Mutations in a nanobody against a DksA/TraR zinc finger protein

The target was a bacterial zinc finger DksA/TraR C4-type domain-containing protein: MIDAQKYKGRLEEELSKLEEELKSVGHINPKNPADWEASAPNMNVDKADKNEMADAIEEYETNTAVLKELEIRYNNVKKALKKIEDGTYGVCEISGEEIEEDRLNANPAARTCKNHIEEEVSLSS

The starting nanobody, numbered sequentially rather than by an antibody scheme: EVQLLESGGGEVQPGGSLRLSCAASGFTFSRFVMSWYRQAPGKQREWVSTIGTSGSTQYAESVKGRFTISRDNAKNTLYLQMSSLRAEDTAVYYCAKVNGGLERSGGGRFSWGQGTLVTVKP

Backbone model:
Amino acid sequence: MIDAQKYKGRLEEELSKLEEELKSVGHINPKNPADWEASAPNMNVDKADKNEMADAIEEYETNTAVLKELEIRYNNVKKALKKIEDGTYGVCEISGEEIEEDRLNANPAARTCKNHIEEEVSLSS
Amino acid sequence: EVQLLESGGGEVQPGGSLRLSCAASGFTFSRFVMSWYRQAPGKQREWVSTIGTSGSTQYAESVKGRFTISRDNAKNTLYLQMSSLRAEDTAVYYCAKVNGGLERSGGGRFSWGQGTLVTVKP
Repeated sequence: MIDAQKYKGRLEEELSKLEEELKSVGHINPKNPADWEASAPNMNVDKADKNEMADAIEEYETNTAVLKELEIRYNNVKKALKKIEDGTYGVCEISGEEIEEDRLNANPAARTCKNHIEEEVSLSS
Repeated sequence: EVQLLESGGGEVQPGGSLRLSCAASGFTFSRFVMSWYRQAPGKQREWVSTIGTSGSTQYAESVKGRFTISRDNAKNTLYLQMSSLRAEDTAVYYCAKVNGGLERSGGGRFSWGQGTLVTVKP
């Protein structure tokens, strides 16, 4: 039986952890404090050293991918908390049907029922 | 076409009781989470209660212990039993179905009924 209050504490805790992780991967732009950018690696590279440049590019791409994944998780947790407040928690965004309890137990921020898991990645933030 | 028709509203004294009904058609009622919302004059529509397909219930804090949501899937009917009514419960009460993404391309996030007025005399 789905009790949204059962999941609220877990979602609030996860939100706090995700905010900390976002700060560790993204940095506020020093010229614009309202803007978030992925953490650039130390880019003090000699342009003639192709190995050093390739390593720096790879690190930046990794930080950008991590930031994107954290933002997706963060947005899903925020949506779930808002759904609890407005009485829509546990409803599949694709079908409008109830999300299975075991799916919510595993992922309280799930946006779809099991039948639409593949479509979840296509949902807008 | 989804249709939701509320009934059972009326005037009641403080401390009184009313039972609201919502007749549903145009969808497989038993497969969907159903809710009650209300809107007092000059205020935004607010959530009251939600019931899941297996009968699990959730309530806004302002109505916990006084309101009971229920459903009869064989009759495609949603209910709200209201007791210990107060003046601040005066509102138009709406039956609501949350729509999925495919349904939203033809309508909004919710399918709403026309509402039924509950007036609690001061």

Every structure and binding outcome here was computed, and none was measured.

In the first trial, the p.Gly100Asn variant showed greatly reduced predicted binding. Gly100, in the binder's CDR3, had only grazed the target loop from Cys92 to Gly96, and with asparagine the binder could not be placed reliably. Glycine may have allowed a close approach or a backbone turn that a side chain hindered. The starting design remained the parent sequence.

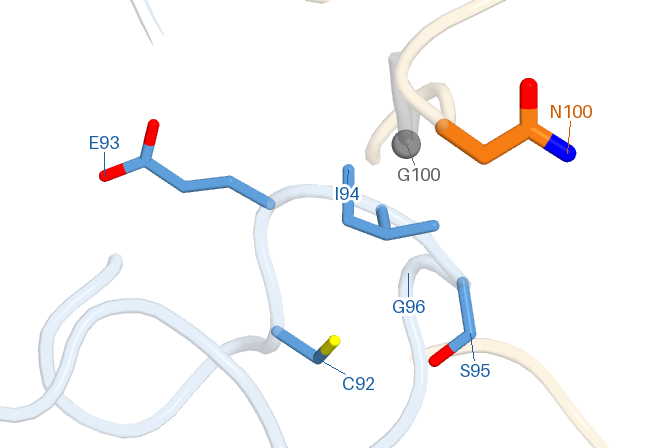
The p.Gly100Asn mutation beside target Cys92 to Gly96, with the old residue gray, the new one orange and the target blue. Throughout, dashed lines are the polar contacts of just the one model drawn; a bond that most other predictions lack is treated as absent in the text.

Under p.Val33Ile, interaction with the target was predicted to be favoured. This CDR1 position rested against target Val91 and Glu98 before and after, while binder Arg31 gained a backbone-to-backbone hydrogen bond with Glu98. The extra carbon probably improved the fit and helped seat the loop. This variant became the parent sequence.

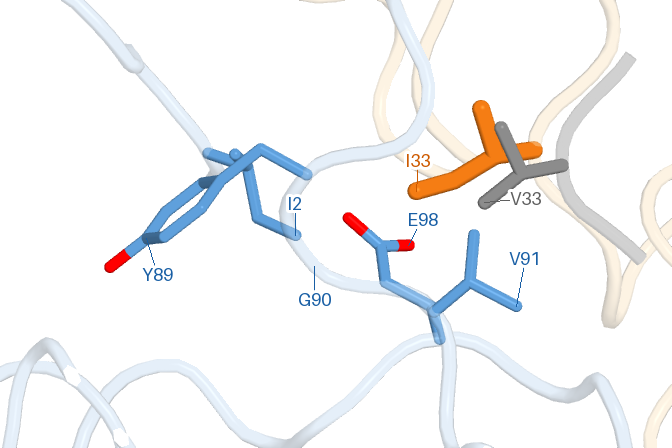
The p.Val33Ile mutation with target Gly90, Val91 and Glu98.

When p.Thr53Leu was introduced, modelled binding weakened sharply. Thr53 in CDR2 had lain against target Glu98 and hydrogen-bonded to it through both backbone and side chain. Leucine is larger and has no hydroxyl to offer a carboxylate, which may explain why no dependable complex emerged. Threonine was kept.

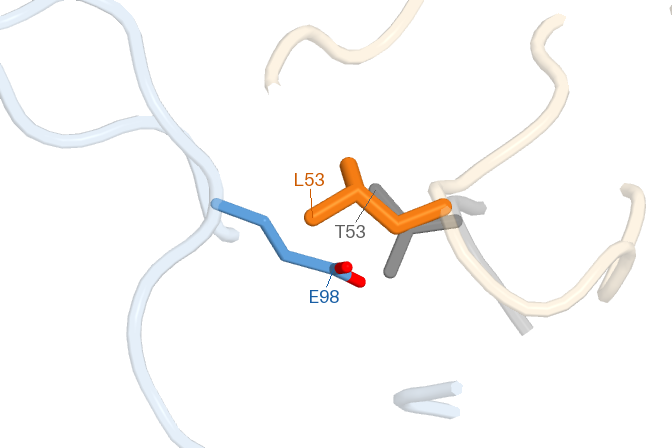
The p.Thr53Leu mutation beside target Glu98.

Where p.Gly101Leu was made, predicted affinity climbed. The backbone at this CDR3 position kept its hydrogen bonds to the backbone of target Glu93 and Ile94, and the new side chain settled against Ile94. The gain plausibly came from adding hydrophobic contact without disturbing that pairing. Leu101 joined the parent sequence.

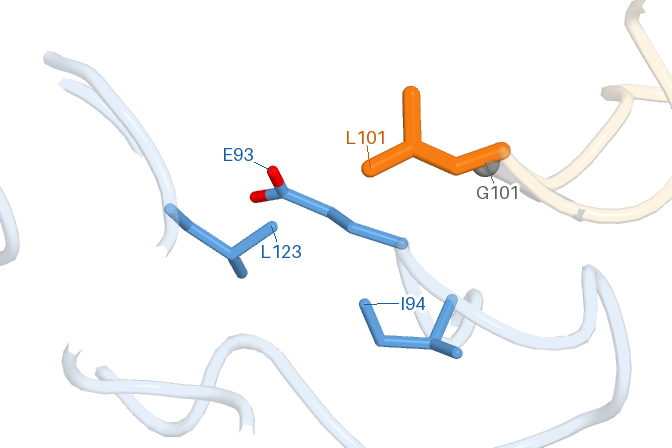
The p.Gly101Leu mutation with target Glu93, Ile94 and Leu123.

The p.Val98Leu variant showed reduced computed binding. Both side chains at this CDR3 position met target Thr88 and Val91, so the contacts did not explain the loss. The shorter valine may simply have fitted better, and it stayed.

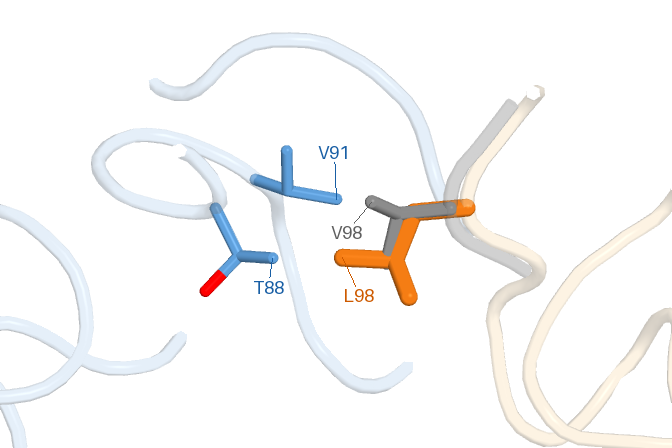
The p.Val98Leu mutation with target Thr88 and Val91.

Under p.Thr53Asn, interaction was predicted to be disfavoured. The binder's backbone still hydrogen-bonded to target Glu98, but the side-chain bond and close packing disappeared. Polarity alone was apparently insufficient without threonine's shape and hydroxyl placement. The mutation was dropped.

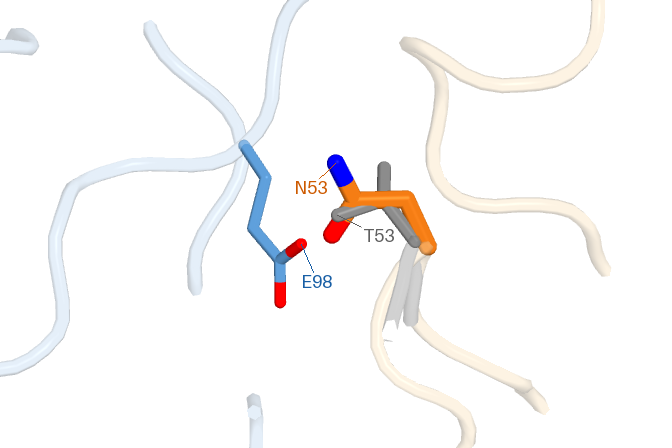
The p.Thr53Asn mutation beside target Glu98.

When p.Thr53Leu was introduced again, now into the parent sequence carrying Leu101, predicted binding weakened severely. Threonine's hold on target Glu98 once more gave way to an uncertain binding arrangement. The added CDR3 contact seemingly could not compensate, and Thr53 was retained.

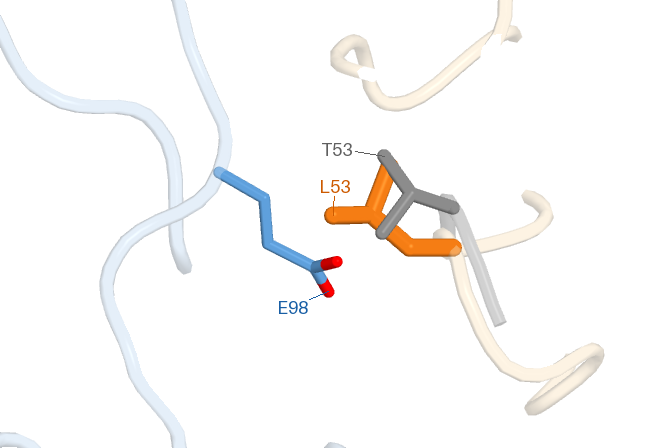
The p.Thr53Leu mutation with target Glu98.

Where p.Leu101Val/p.Leu102Phe was made, computed affinity fell steeply. Binder Val101 preserved leucine's contacts with target Glu93 and Ile94. Binder Phe102 still touched Ile94 but lacked the backbone hydrogen bond that Leu102 had made to it. A bulky ring or a neighbouring beta-branched residue could have distorted CDR3, and the trial did not separate these possibilities. Neither mutation was kept.

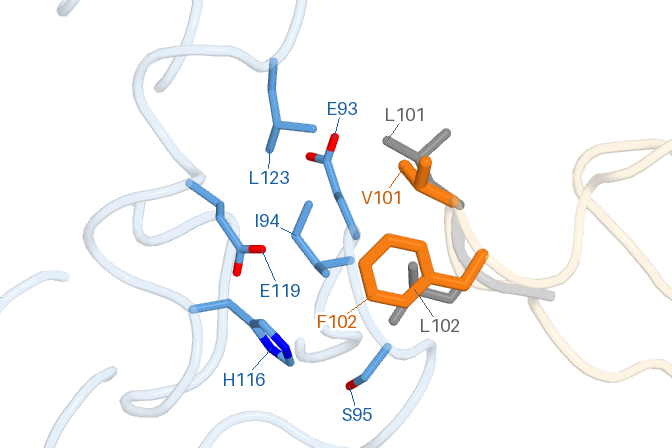
The p.Leu101Val/p.Leu102Phe mutations with target Glu93, Ile94, Ser95 and His116.

The p.Phe32Met/p.Thr53Glu variant showed much poorer predicted binding, and the binder sat differently on the target. Binder Phe32 had covered target Gly96 and Glu97, whereas methionine only brushed target Arg73. Binder Glu53 exchanged threonine's contacts with target Glu98 for a salt bridge to Arg73 and a hydrogen bond to target Asn107. Repulsion from Glu98, loss of the aromatic ring, or both may have displaced the binder. New polar contacts did not guarantee a better interface, and the parent sequence stood.

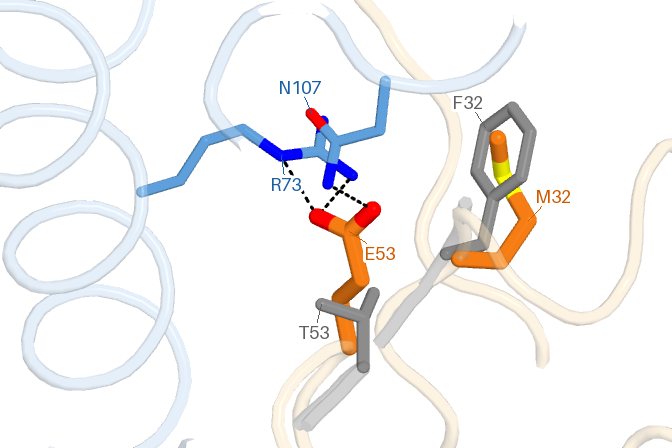
The p.Phe32Met/p.Thr53Glu mutations with target Arg73 and Asn107, the old binder superimposed on the new pose.

Under p.Gln58Asn/p.Leu101Lys, the modelled interaction was favoured. In CDR2, Asn58 kept glutamine's contact with target Ala4 and added a hydrogen bond to its backbone. Binder Lys101 maintained the backbone bonds to target Glu93 and Ile94 and still leaned on Ile94, presumably through its aliphatic stem. Binder Arg109 also regained a salt bridge to target Asp86 seen in the starting design. A shorter amide and a positive charge near an acidic loop were both plausible benefits, but neither could be credited alone. Both entered the parent sequence.

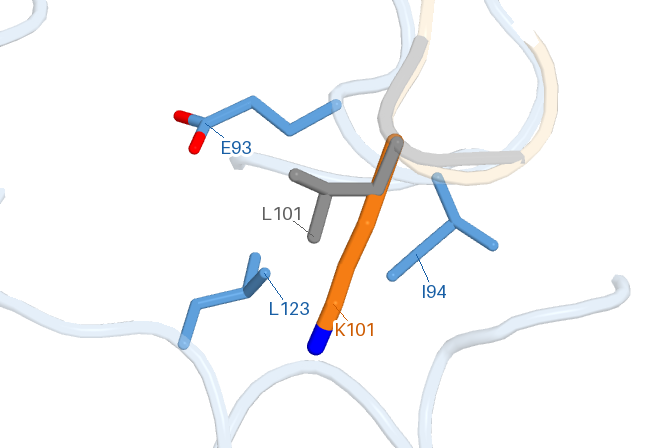
The p.Leu101Lys mutation with target Glu93, Ile94 and Leu123.

When p.Lys101Arg was introduced, predicted binding stayed about the same. Arginine reproduced lysine's contacts with target Glu93 and Ile94 and added a hydrogen bond to target Ser122. Such a bond from a flexible side chain may have offered little over bonding to water. Lys101 remained.

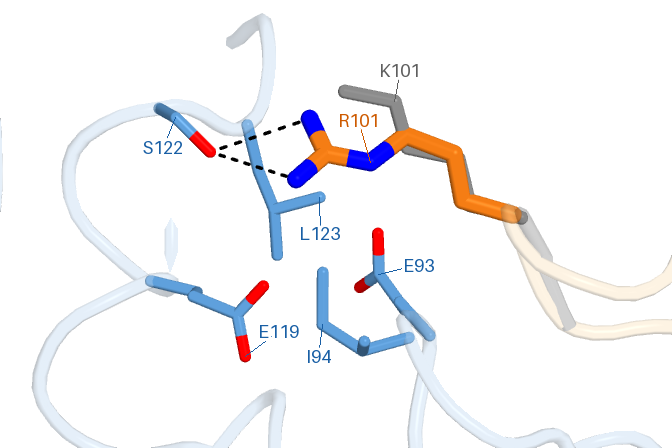
The p.Lys101Arg mutation with target Glu93, Ile94 and Ser122.

Where p.Ile33Tyr/p.Lys101Leu was made, expected affinity dropped markedly. Binder Ile33 by now touched target Met1, Gly90, Val91 and Glu98, and tyrosine traded Met1 for Ile2. Binder Arg31 lost contact with target Glu97, and binder Ser56 lost its hydrogen bond to the Met1 backbone. Leucine retained the contacts of binder position 101 and had been tolerated earlier, so crowding by tyrosine seemed the likelier cause, though it was not isolated. The pair was discarded.

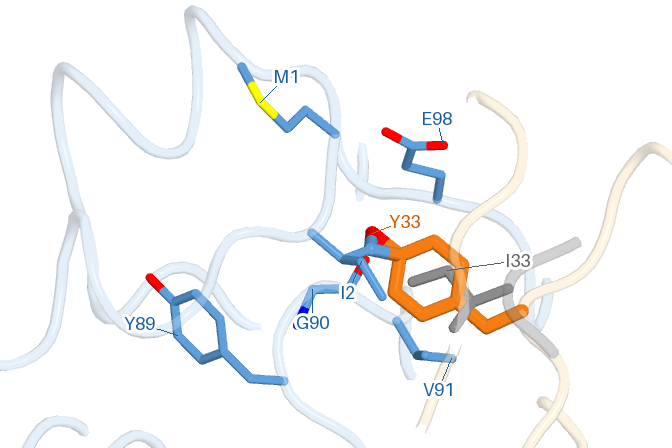
The p.Ile33Tyr mutation with target Met1, Ile2, Gly90, Val91 and Glu98.

The p.Asn58Lys variant showed strongly reduced modelled binding. Lysine still touched target Ala4 but no longer hydrogen-bonded to its backbone, and the bond from binder Ser56 to target Met1 also went. The long, charged side chain probably unsettled the fit of CDR2 against the target's N-terminus. Asn58 was kept.

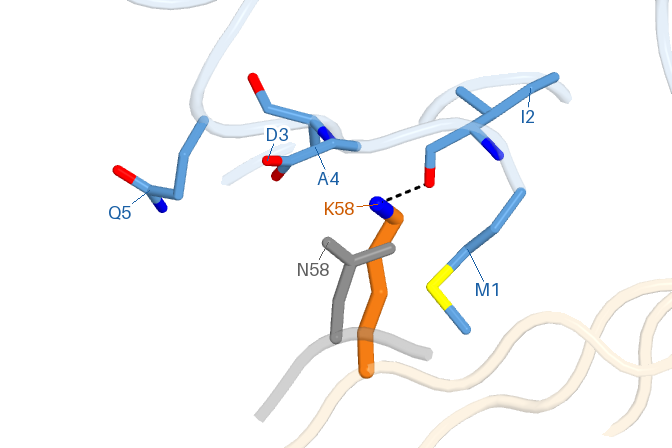
The p.Asn58Lys mutation beside target Met1 to Gln5.

Under p.Ile33Asn, interaction was predicted to be heavily disfavoured. Isoleucine had nestled against target Met1, Gly90, Val91 and Glu98, while asparagine merely skimmed them. Binder Thr53 also lost its packing against Glu98, and binder Arg109 its hydrogen bond to target Thr88. A polar amide appeared ill suited to this largely nonpolar patch, and Ile33 stayed.

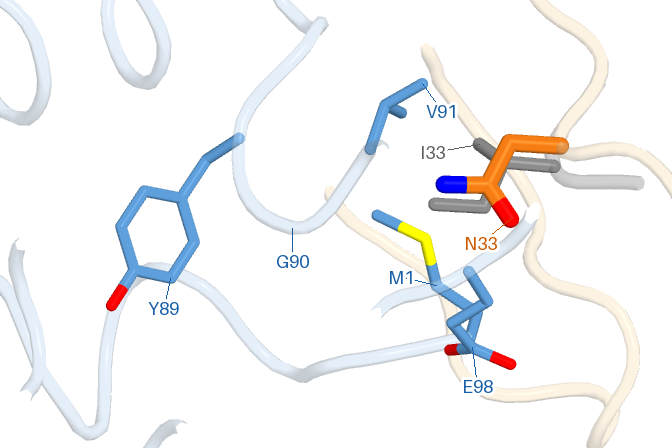
The p.Ile33Asn mutation with target Met1, Gly90, Val91 and Glu98.

When p.Thr50Leu/p.Val98Thr was introduced, computed binding weakened greatly. In CDR2, Leu50 gave up threonine's hydrogen bond to the backbone of target Gly87 and touched target Met1 instead. Binder Thr98 kept target Val91, lost Thr88 and bonded to the Gly96 backbone. Although binder Arg31 gained a backbone bond with target Glu98, binder Ile33 parted from target Gly90 and Val91, and framework Tyr37 lost its bond to the backbone of target Asp86. Either mutation might have caused this wider loosening, and neither was kept.

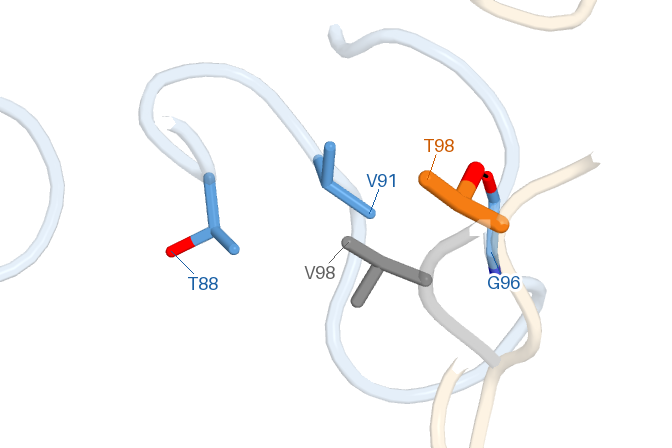
The p.Val98Thr mutation with target Thr88, Val91 and Gly96.

The best design of the series carried p.Val33Ile/p.Gln58Asn/p.Gly101Lys. It ranked far above the start in predicted binding, with an interface modelled at moderate confidence.

Its sequence was: EVQLLESGGGEVQPGGSLRLSCAASGFTFSRFIMSWYRQAPGKQREWVSTIGTSGSTNYAESVKGRFTISRDNAKNTLYLQMSSLRAEDTAVYYCAKVNGKLERSGGGRFSWGQGTLVTVKP

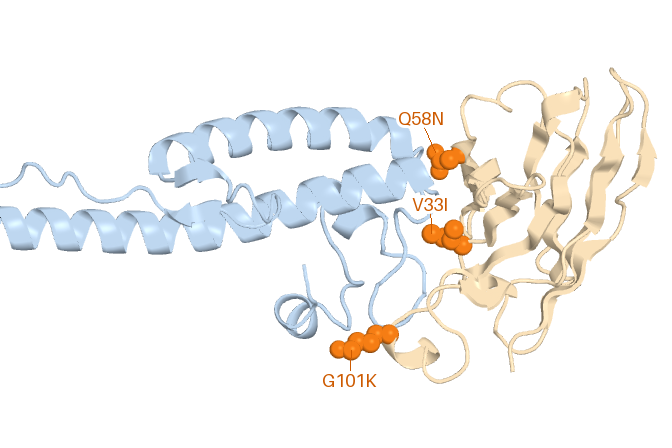
The final complex, with the target pale blue, the binder pale orange and side chains differing from the start as orange spheres.

Overall, the predictions favoured a binder that gripped the target from Asp86 to Glu98 and also held its N-terminus. On the binder, this meant moderately sized hydrophobic side chains, Ile33 and Val98, against target Val91. It also meant short polar ones, with binder Thr53 bonding to target Glu98 and binder Asn58 to the backbone of target Ala4. In CDR3, the favoured arrangement was glycine at 100 and backbone pairing from 101 and 102 to target Ile94, with a side chain at 101 long enough to lie against that residue, lysine and arginine serving about equally. Binder Phe32, Tyr37, Trp47, Thr50, Arg109 and Phe110 supplied further contacts but were never tested individually.

On the binder, the predictions argued against asparagine at 33 or 100, leucine or asparagine at 53, leucine at 98 and lysine at 58. Aromatic rings at 33 or 102, an acid at 53 and leucine at 50 were also suspect, although each appeared only alongside another mutation.